# Designing a helical binder for ribosomal protein bS20

How does a small protein grip a surface crowded with positive charge? This site is mostly helical and rich in lysine and arginine, whose flexible side chains offer both charged tips and hydrocarbon stems. A binder has to balance pairing with those charges against packing on the nonpolar surface among them.

The target is small ribosomal subunit protein bS20 from Candidatus Omnitrophota, possibly a single domain of it: MPQRKCASKRLRVDKTRSLANAEKRSQIKKEIKNFRSLVTQGKIDEAKAQLKAVFAKLDRAVSKGILHKNTASRRKSYLSRVLNKKA

The starting design is a minibinder of 92 residues: SKEEIVKEFEKRIDKMLKRSKDSSKDKIIDEYFDVVIEFLEDFDLDEDVVEKIFDKLDNLDEMLDEYKDISPEELRKILIKNEKEIIMIILQ

The predicted pose of the binder on its target:
Amino acid sequence: MPQRKCASKRLRVDKTRSLANAEKRSQIKKEIKNFRSLVTQGKIDEAKAQLKAVFAKLDRAVSKGILHKNTASRRKSYLSRVLNKKA
Amino acid sequence: SKEEIVKEFEKRIDKMLKRSKDSSKDKIIDEYFDVVIEFLEDFDLDEDVVEKIFDKLDNLDEMLDEYKDISPEELRKILIKNEKEIIMIILQ
Repeated sequence: MPQRKCASKRLRVDKTRSLANAEKRSQIKKEIKNFRSLVTQGKIDEAKAQLKAVFAKLDRAVSKGILHKNTASRRKSYLSRVLNKKA
Repeated sequence: SKEEIVKEFEKRIDKMLKRSKDSSKDKIIDEYFDVVIEFLEDFDLDEDVVEKIFDKLDNLDEMLDEYKDISPEELRKILIKNEKEIIMIILQ
């Protein structure tokens, strides 16, 4: 077992590569795809609701060690920009 | 075209690396991610491509947490490797 400060890092990497974590990442990607589809269709109220659900799942993935906190934060910002673009 | 998109991406990363040659490691890292995200905002890439690029950014974040004591030169090599991985994703 790791004896360094990086023990939690190694466990997070192992979780990222497990089948269950892969399925959770895939679920998040599907919900992001749904969000983008709603934006493209102009269904902004539905897109806002879907974005809140995506944010919650990204936060959960960070707490479970499936995603790095910085990447999740940048993804939230990017998706907010997709929703709020020029208009 | 994909090739034109890649050339623009390479240009932005090259400009960032040149402007940041005397910057701290943390600033170089922040600027790299900012350039990648701004690039994704500016170009209307396919959803699957964007998601694969974010996967590479997550891997980069994890790697940089593990190697906090690397030199700025080693950091730039890591960023260039990540840039090349992103280019491969765009061109697929």

All structures and binding outcomes here are computed predictions, and none has been tested by experiment. Each step alters the best design so far, called the incumbent, and is judged against it. Substitutions always refer to the binder, which initially meets the target with its second and third helices.

## Step 1: E51R

What happens when a charge on helix 3 is reversed? The binder's E51 packs against target K29 and forms a salt bridge with target R75.

With arginine here, the design is predicted to bind far more weakly, and the starting design stays. No reliable binding arrangement emerges. The likely cause is that an attraction has become a repulsion between neighboring positive charges.

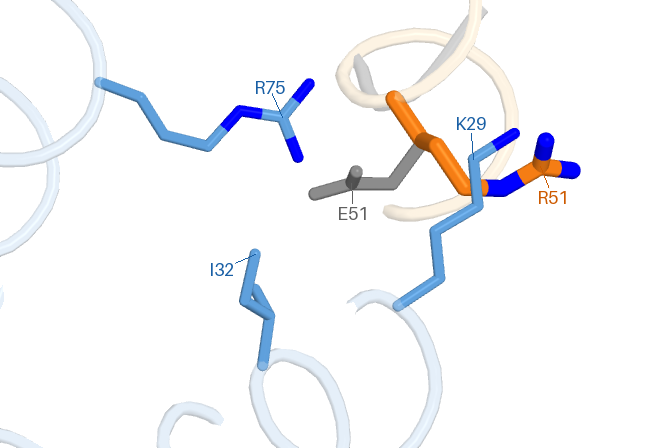
E51R overlaid on the earlier pose near target K29, I32 and R75, with the old side chain in gray, the new one in orange and target residues in blue. Only one of the repeated predictions is pictured each time, with dashes for its possible hydrogen bonds; some don't hold up in repeat predictions, and the text doesn't count them.

## Step 2: E51K

How does lysine fare in the same place? It replaces the glutamate lying against target K29 and R75 with a slimmer cation than arginine.

The substitution is expected to hurt, though less severely, and is dropped. Again the binder has no dependable placement. Both results suggest that positive charge suits this spot poorly.

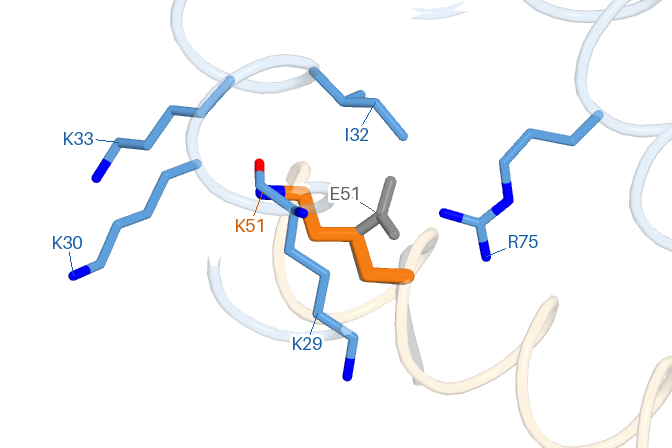
E51K overlaid on the earlier pose, near target K29, K33 and R75.

## Step 3: L40E

Can an acid stand in for a hydrophobic residue on such a basic target? L40, on binder helix 2, packs against target Y78.

The variant is predicted to bind more weakly, so leucine stays. Its placement is uncertain, but a carboxylate is costly to shield from water and is probably a poor partner for the tyrosine ring.

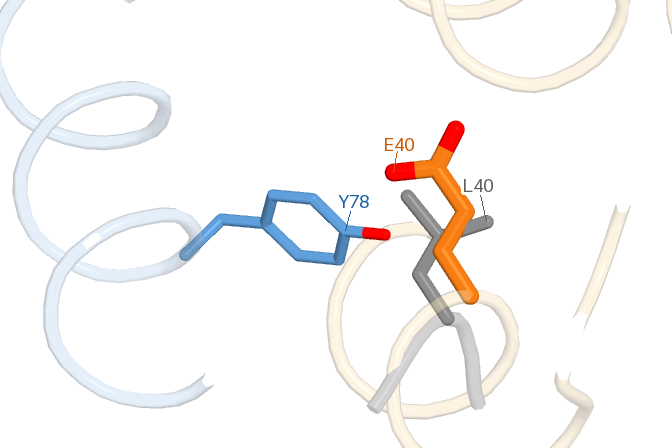
L40E beside target Y78.

## Step 4: E41D

Does the length of the neighboring acid matter? The binder's E41 packs against target Y78 and R81, and aspartate is shorter by a methylene group.

Predicted binding is essentially unchanged, and the incumbent remains. In a shifted pose, D41 leaves Y78 but keeps packing on R81, forms a salt bridge with it, and makes a backbone hydrogen bond to target K85. The gains and the loss may cancel.

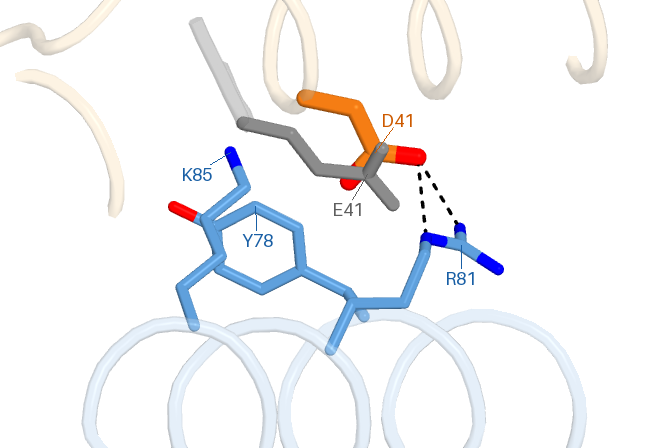
E41D with target Y78, R81 and K85.

## Step 5: L57K

What does a lysine do at the edge of the interface? L57, on binder helix 3, only grazes target T71.

This change is expected to hurt and is set aside. K57 also just brushes T71, but the pose shifts, and target R74 trades its salt bridge with binder D61 for one with D34. Added positive charge near R74 may be responsible, although the contacts at 57 do not explain the result.

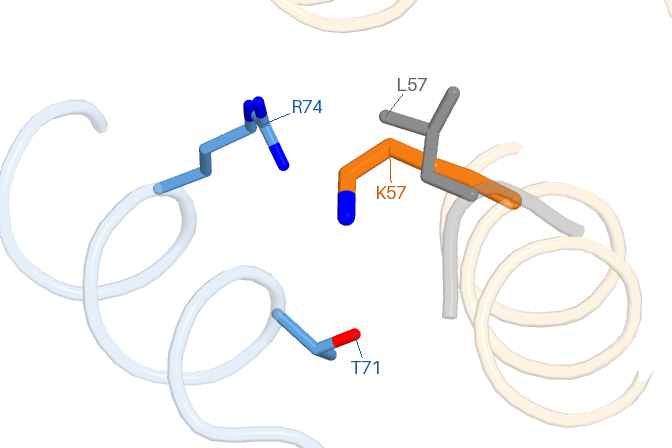
L57K near target T71 and R74.

## Step 6: E38Q and E47I

What follows from removing two acids together? E38, on binder helix 2, has no persistent target contact, while E47, on helix 3, packs against target K33 and R36.

The pair is predicted to bind more tightly and becomes the incumbent. Q38 still has no regular partner. I47 keeps the old packing and adds target I32, while binder D44 and D48 form salt bridges with R36 and K33, respectively. Isoleucine plausibly suits the hydrocarbon stems while nearby acids serve the tips, but neither substitution is tested alone.

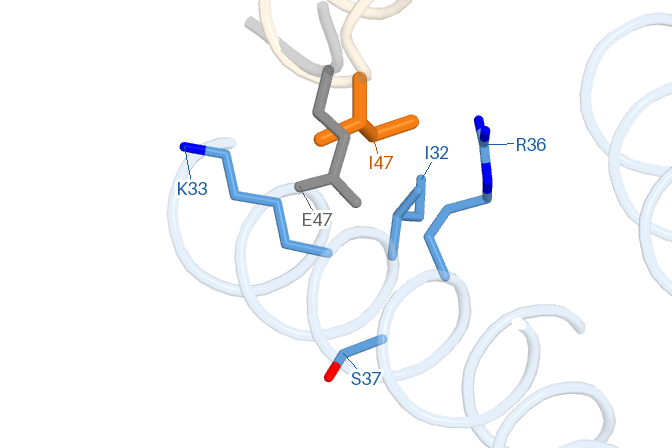
E47I among target I32, K33 and R36.

## Step 7: D58E

What does a longer acid do at position 58? The binder's D58 packs against target L67 and T71 and hydrogen-bonds to the backbone of H68.

The prediction is much weaker binding, and the incumbent stands. The binder adopts a different pose, with E58 forming a salt bridge to target R36 and a hydrogen bond to Y78. In this sequence, the extra length apparently fails to support the original arrangement by the target's loop.

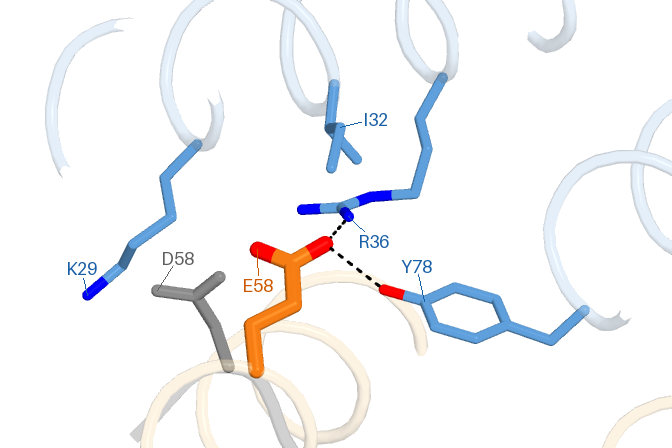
D58E near target R36 and Y78, with the old binder overlaid on the new pose.

## Step 8: D61Q

How does a neutral amide compare with the acid at 61? The binder's D61 packs against target H68, hydrogen-bonds to T71 and its backbone, and forms a salt bridge with R74.

Glutamine is expected to hurt and is not retained. Q61 keeps only the H68 packing. As the pose shifts, binder D34 and E62 pair with target R74 and R25, but the D44 bridge to R36 and packing on target I32 disappear. This incumbent seems to rely on D61 to hold its position.

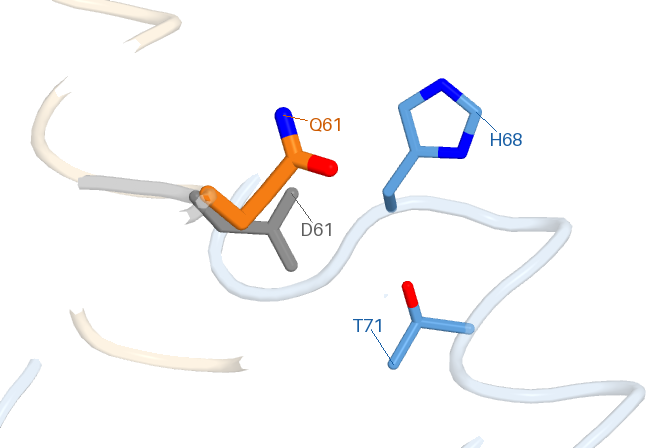
D61Q by target H68 and T71, with the old binder overlaid on the new pose.

## Step 9: D61Y

What about an aromatic ring there? Tyrosine replaces the small acid that engages target H68, T71 and R74.

The design is predicted to bind far more weakly, so D61 stays. Y61 packs against target I66, L67 and H68 but gives up the aspartate's polar bonds. The binder shifts, pulling its F33 off target R74 and its L40 off Y78. Accommodating the ring probably costs more than the new packing returns.

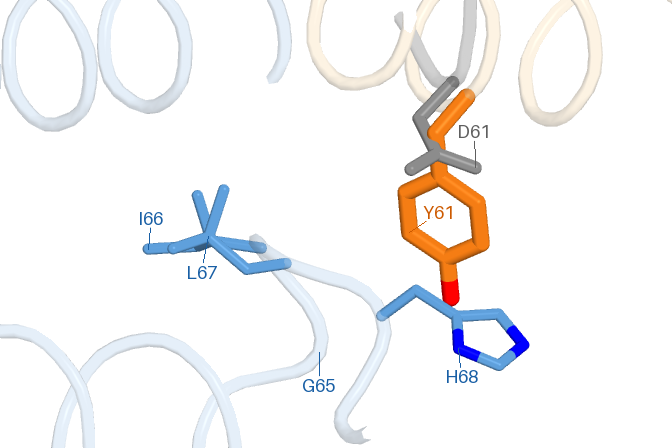
D61Y by target I66, L67 and H68, with the old binder overlaid on the new pose.

## Step 10: E41V

How does a small hydrophobic residue behave at 41? In the incumbent, E41 packs against target R81, forms a salt bridge with it, and makes a backbone hydrogen bond to K85.

Valine is expected to help and is carried forward. It keeps the backbone bond and packs against both Y78 and R81. Binder I37 gains contact with Y78, and D34 and Q38 take over the polar bonding to R81, although D58 and D61 lose contacts with target H68. The likely benefit is a more continuous nonpolar patch around Y78.

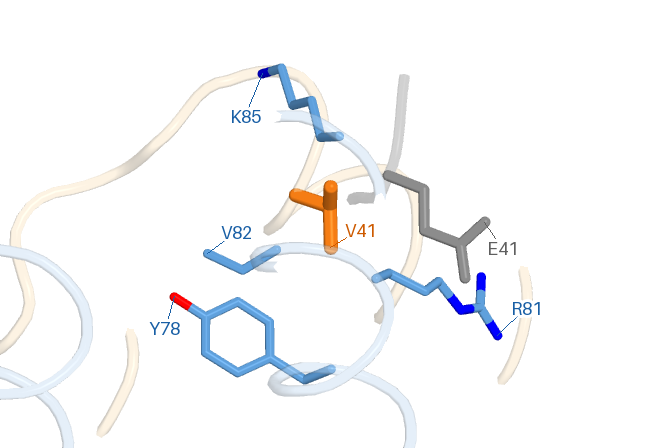
E41V with target Y78, R81, V82 and K85.

## Step 11: E51K and F54S

What happens when charge and size change together on helix 3? The binder's E51 currently packs against target K29, and F54 against R74, R75 and Y78.

Predicted binding is far weaker, and both substitutions are discarded. No convincing pose is found. Serine presumably cannot replace the ring's broad contact, but E51K is already unfavorable alone in step 2, so the share due to F54S is unknown.

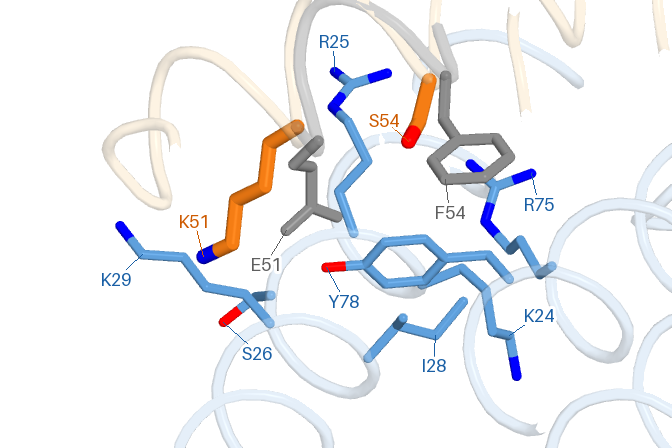
E51K and F54S overlaid on the earlier pose, near target K29, R75 and Y78.

## Step 12: D58E

How does glutamate at 58 behave with V41 in place? The binder's D58 now packs against target T71 and forms a salt bridge with R75.

This time the design is predicted to bind more tightly, and it becomes the incumbent. E58 keeps the T71 packing, reaches target R25 for a salt bridge, and hydrogen-bonds to the backbone of H68. Binder D61 regains its H68 packing and T71 hydrogen bonds. Only V41 distinguishes this variant from that of step 7, so it may seat the binder in a way that makes the extra reach useful.

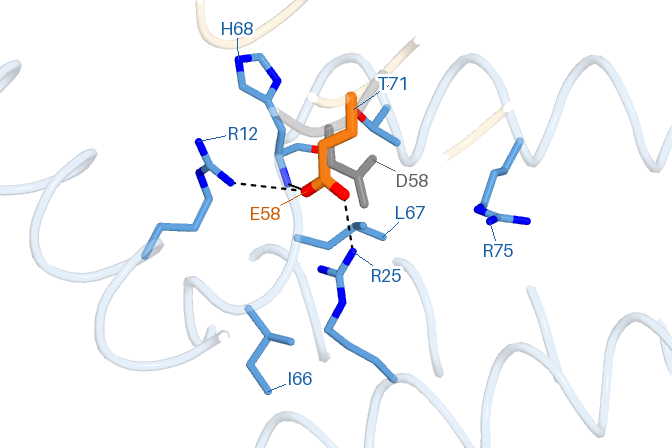
D58E with target R25, H68, T71 and R75.

## Step 13: F33M

Does position 33 need a ring? F33, on binder helix 2, packs against target R74, and methionine offers a flexible nonpolar alternative.

Little change in binding is expected, and phenylalanine stays. M33 packs against the same arginine, suggesting that nonpolar bulk is enough here.

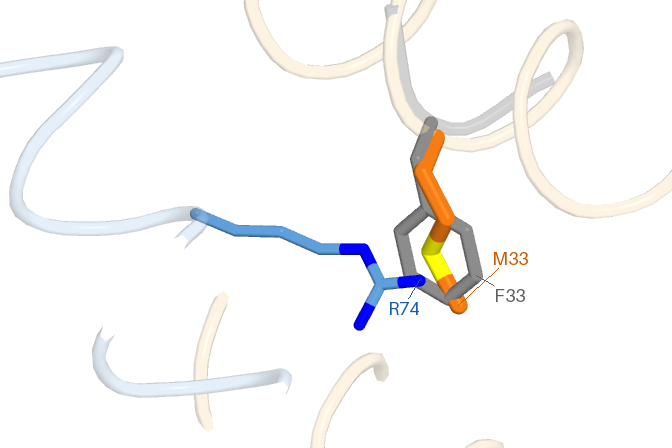
F33M against target R74.

## Step 14: F33Y and E51K

What comes of pairing a tyrosine at 33 with a lysine at 51? The binder's F33 lies against target R74, while E51 packs against K29 and forms a salt bridge with R75.

The combination is predicted to bind much more weakly and is dropped. The complex has no trustworthy pose. Charge reversal at 51 is the likely culprit given the earlier steps, but the effect of the added hydroxyl cannot be separated from it.

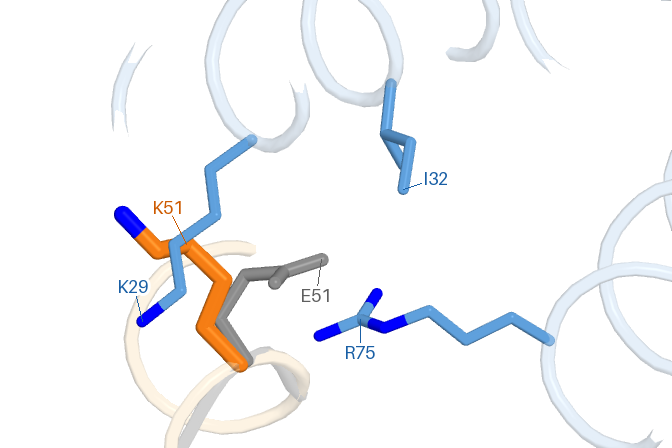
E51K overlaid on the earlier pose, near target K29, I32 and R75.

## Step 15: E58W

How does a large ring compare with the acid at 58? The binder's E58 pairs with target R25, hydrogen-bonds to the H68 backbone and packs against T71.

Tryptophan is expected to hurt, so glutamate stays. W58 packs against target R25, I66, L67 and T71, and binder I47 regains contact with I32. That packing apparently does not repay the lost salt bridge and hydrogen bond.

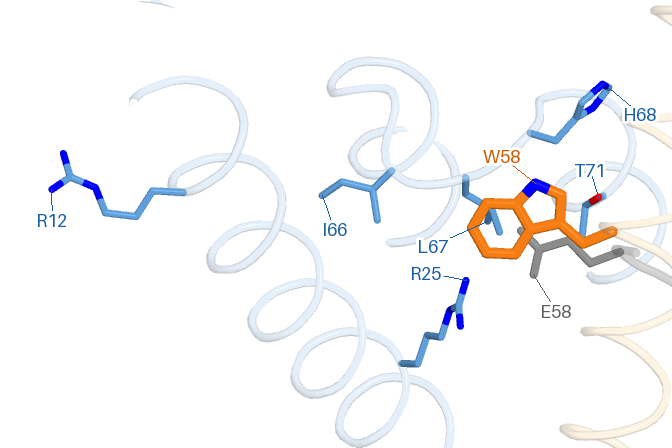
E58W among target R25, I66, L67 and T71.

## Step 16: D34G and D61N

What is the effect of replacing an aspartate on each helix? The binder's D34 forms a salt bridge with target R81. D61 packs against H68, hydrogen-bonds to T71 and pairs with R74.

Together they are predicted to weaken binding, and neither is kept. G34 scarcely reaches R81, and binder I37 loses its packing there. N61 still touches H68 and hydrogen-bonds to T71 and R74. Glycine may cost both a charge pair and helix stability, but either substitution could contribute.

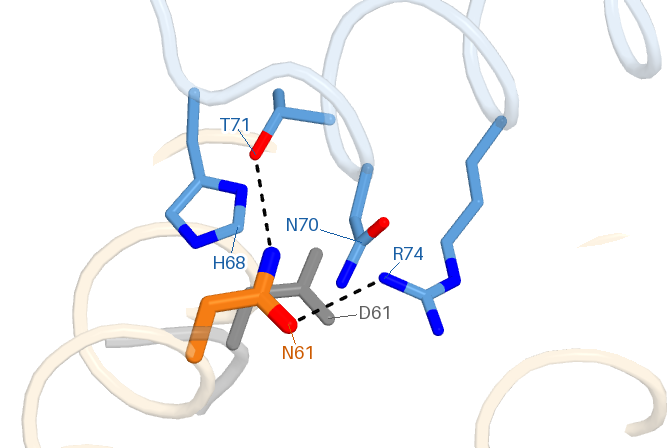
D61N with target H68, T71 and R74.

## Step 17: D61Q

How does glutamine at 61 behave alongside V41 and E58? It again replaces the aspartate that packs against target H68, hydrogen-bonds to T71 and pairs with R74.

The variant is predicted to bind more tightly and becomes the incumbent. Q61 keeps the H68 packing and, unlike in step 8, hydrogen-bonds to R74. The T71 bonds and the salt bridge go, as does binder I37's packing on R81, so the contacts do not readily explain the gain. Perhaps E58 now anchors this end well enough for a neutral residue to serve.

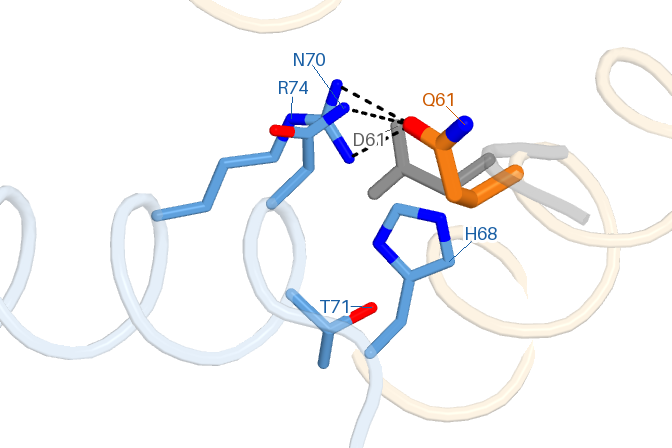
D61Q with target H68, T71 and R74.

## The resulting design

The best design overall comes from step 17 and carries E38Q, E41V, E47I, D58E and D61Q. It is predicted to bind far more tightly than the start, with a confidently modelled interface.

Its sequence is: SKEEIVKEFEKRIDKMLKRSKDSSKDKIIDEYFDVVIQFLVDFDLDIDVVEKIFDKLENLQEMLDEYKDISPEELRKILIKNEKEIIMIILQ

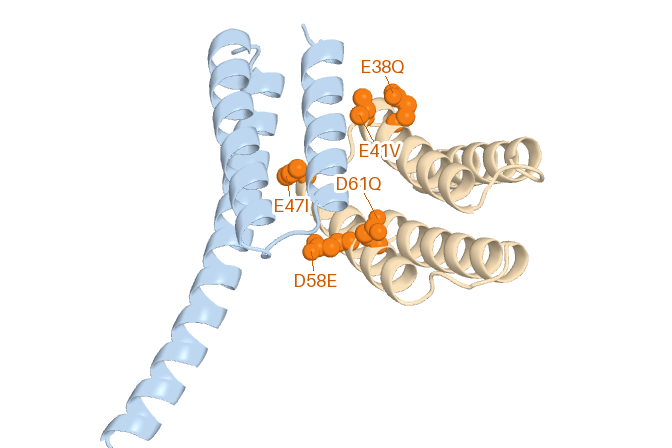
The final complex, with the target in pale blue, the binder in pale orange and side chains that differ from the start as orange spheres.

## What this target wants

The predictions favor a nonpolar center ringed by polar partners. Binder I37, L40, V41, V50 and F54 gather around target Y78. Nonpolar side chains also suit the target's long basic residues: I47 lies against K33 and R36, and phenylalanine or methionine at 33 against R74.

Acids are favored where they meet charged tips. Binder D34 pairs with target R81, D44 with R36, D48 with K33, E51 with R75, D55 with K29 and E58 with R25, though most of these are not tested individually. Binder Q38 and Q61 hydrogen-bond to target R81 and R74, and D65 to H68.

The predictions argue against positive charge at binder positions 51 and 57, an acid at 40, and large rings at 58 and 61. They favor E58 only once V41 is present, and Q61 only in the design carrying both, so each choice needs judging together with the rest of the interface.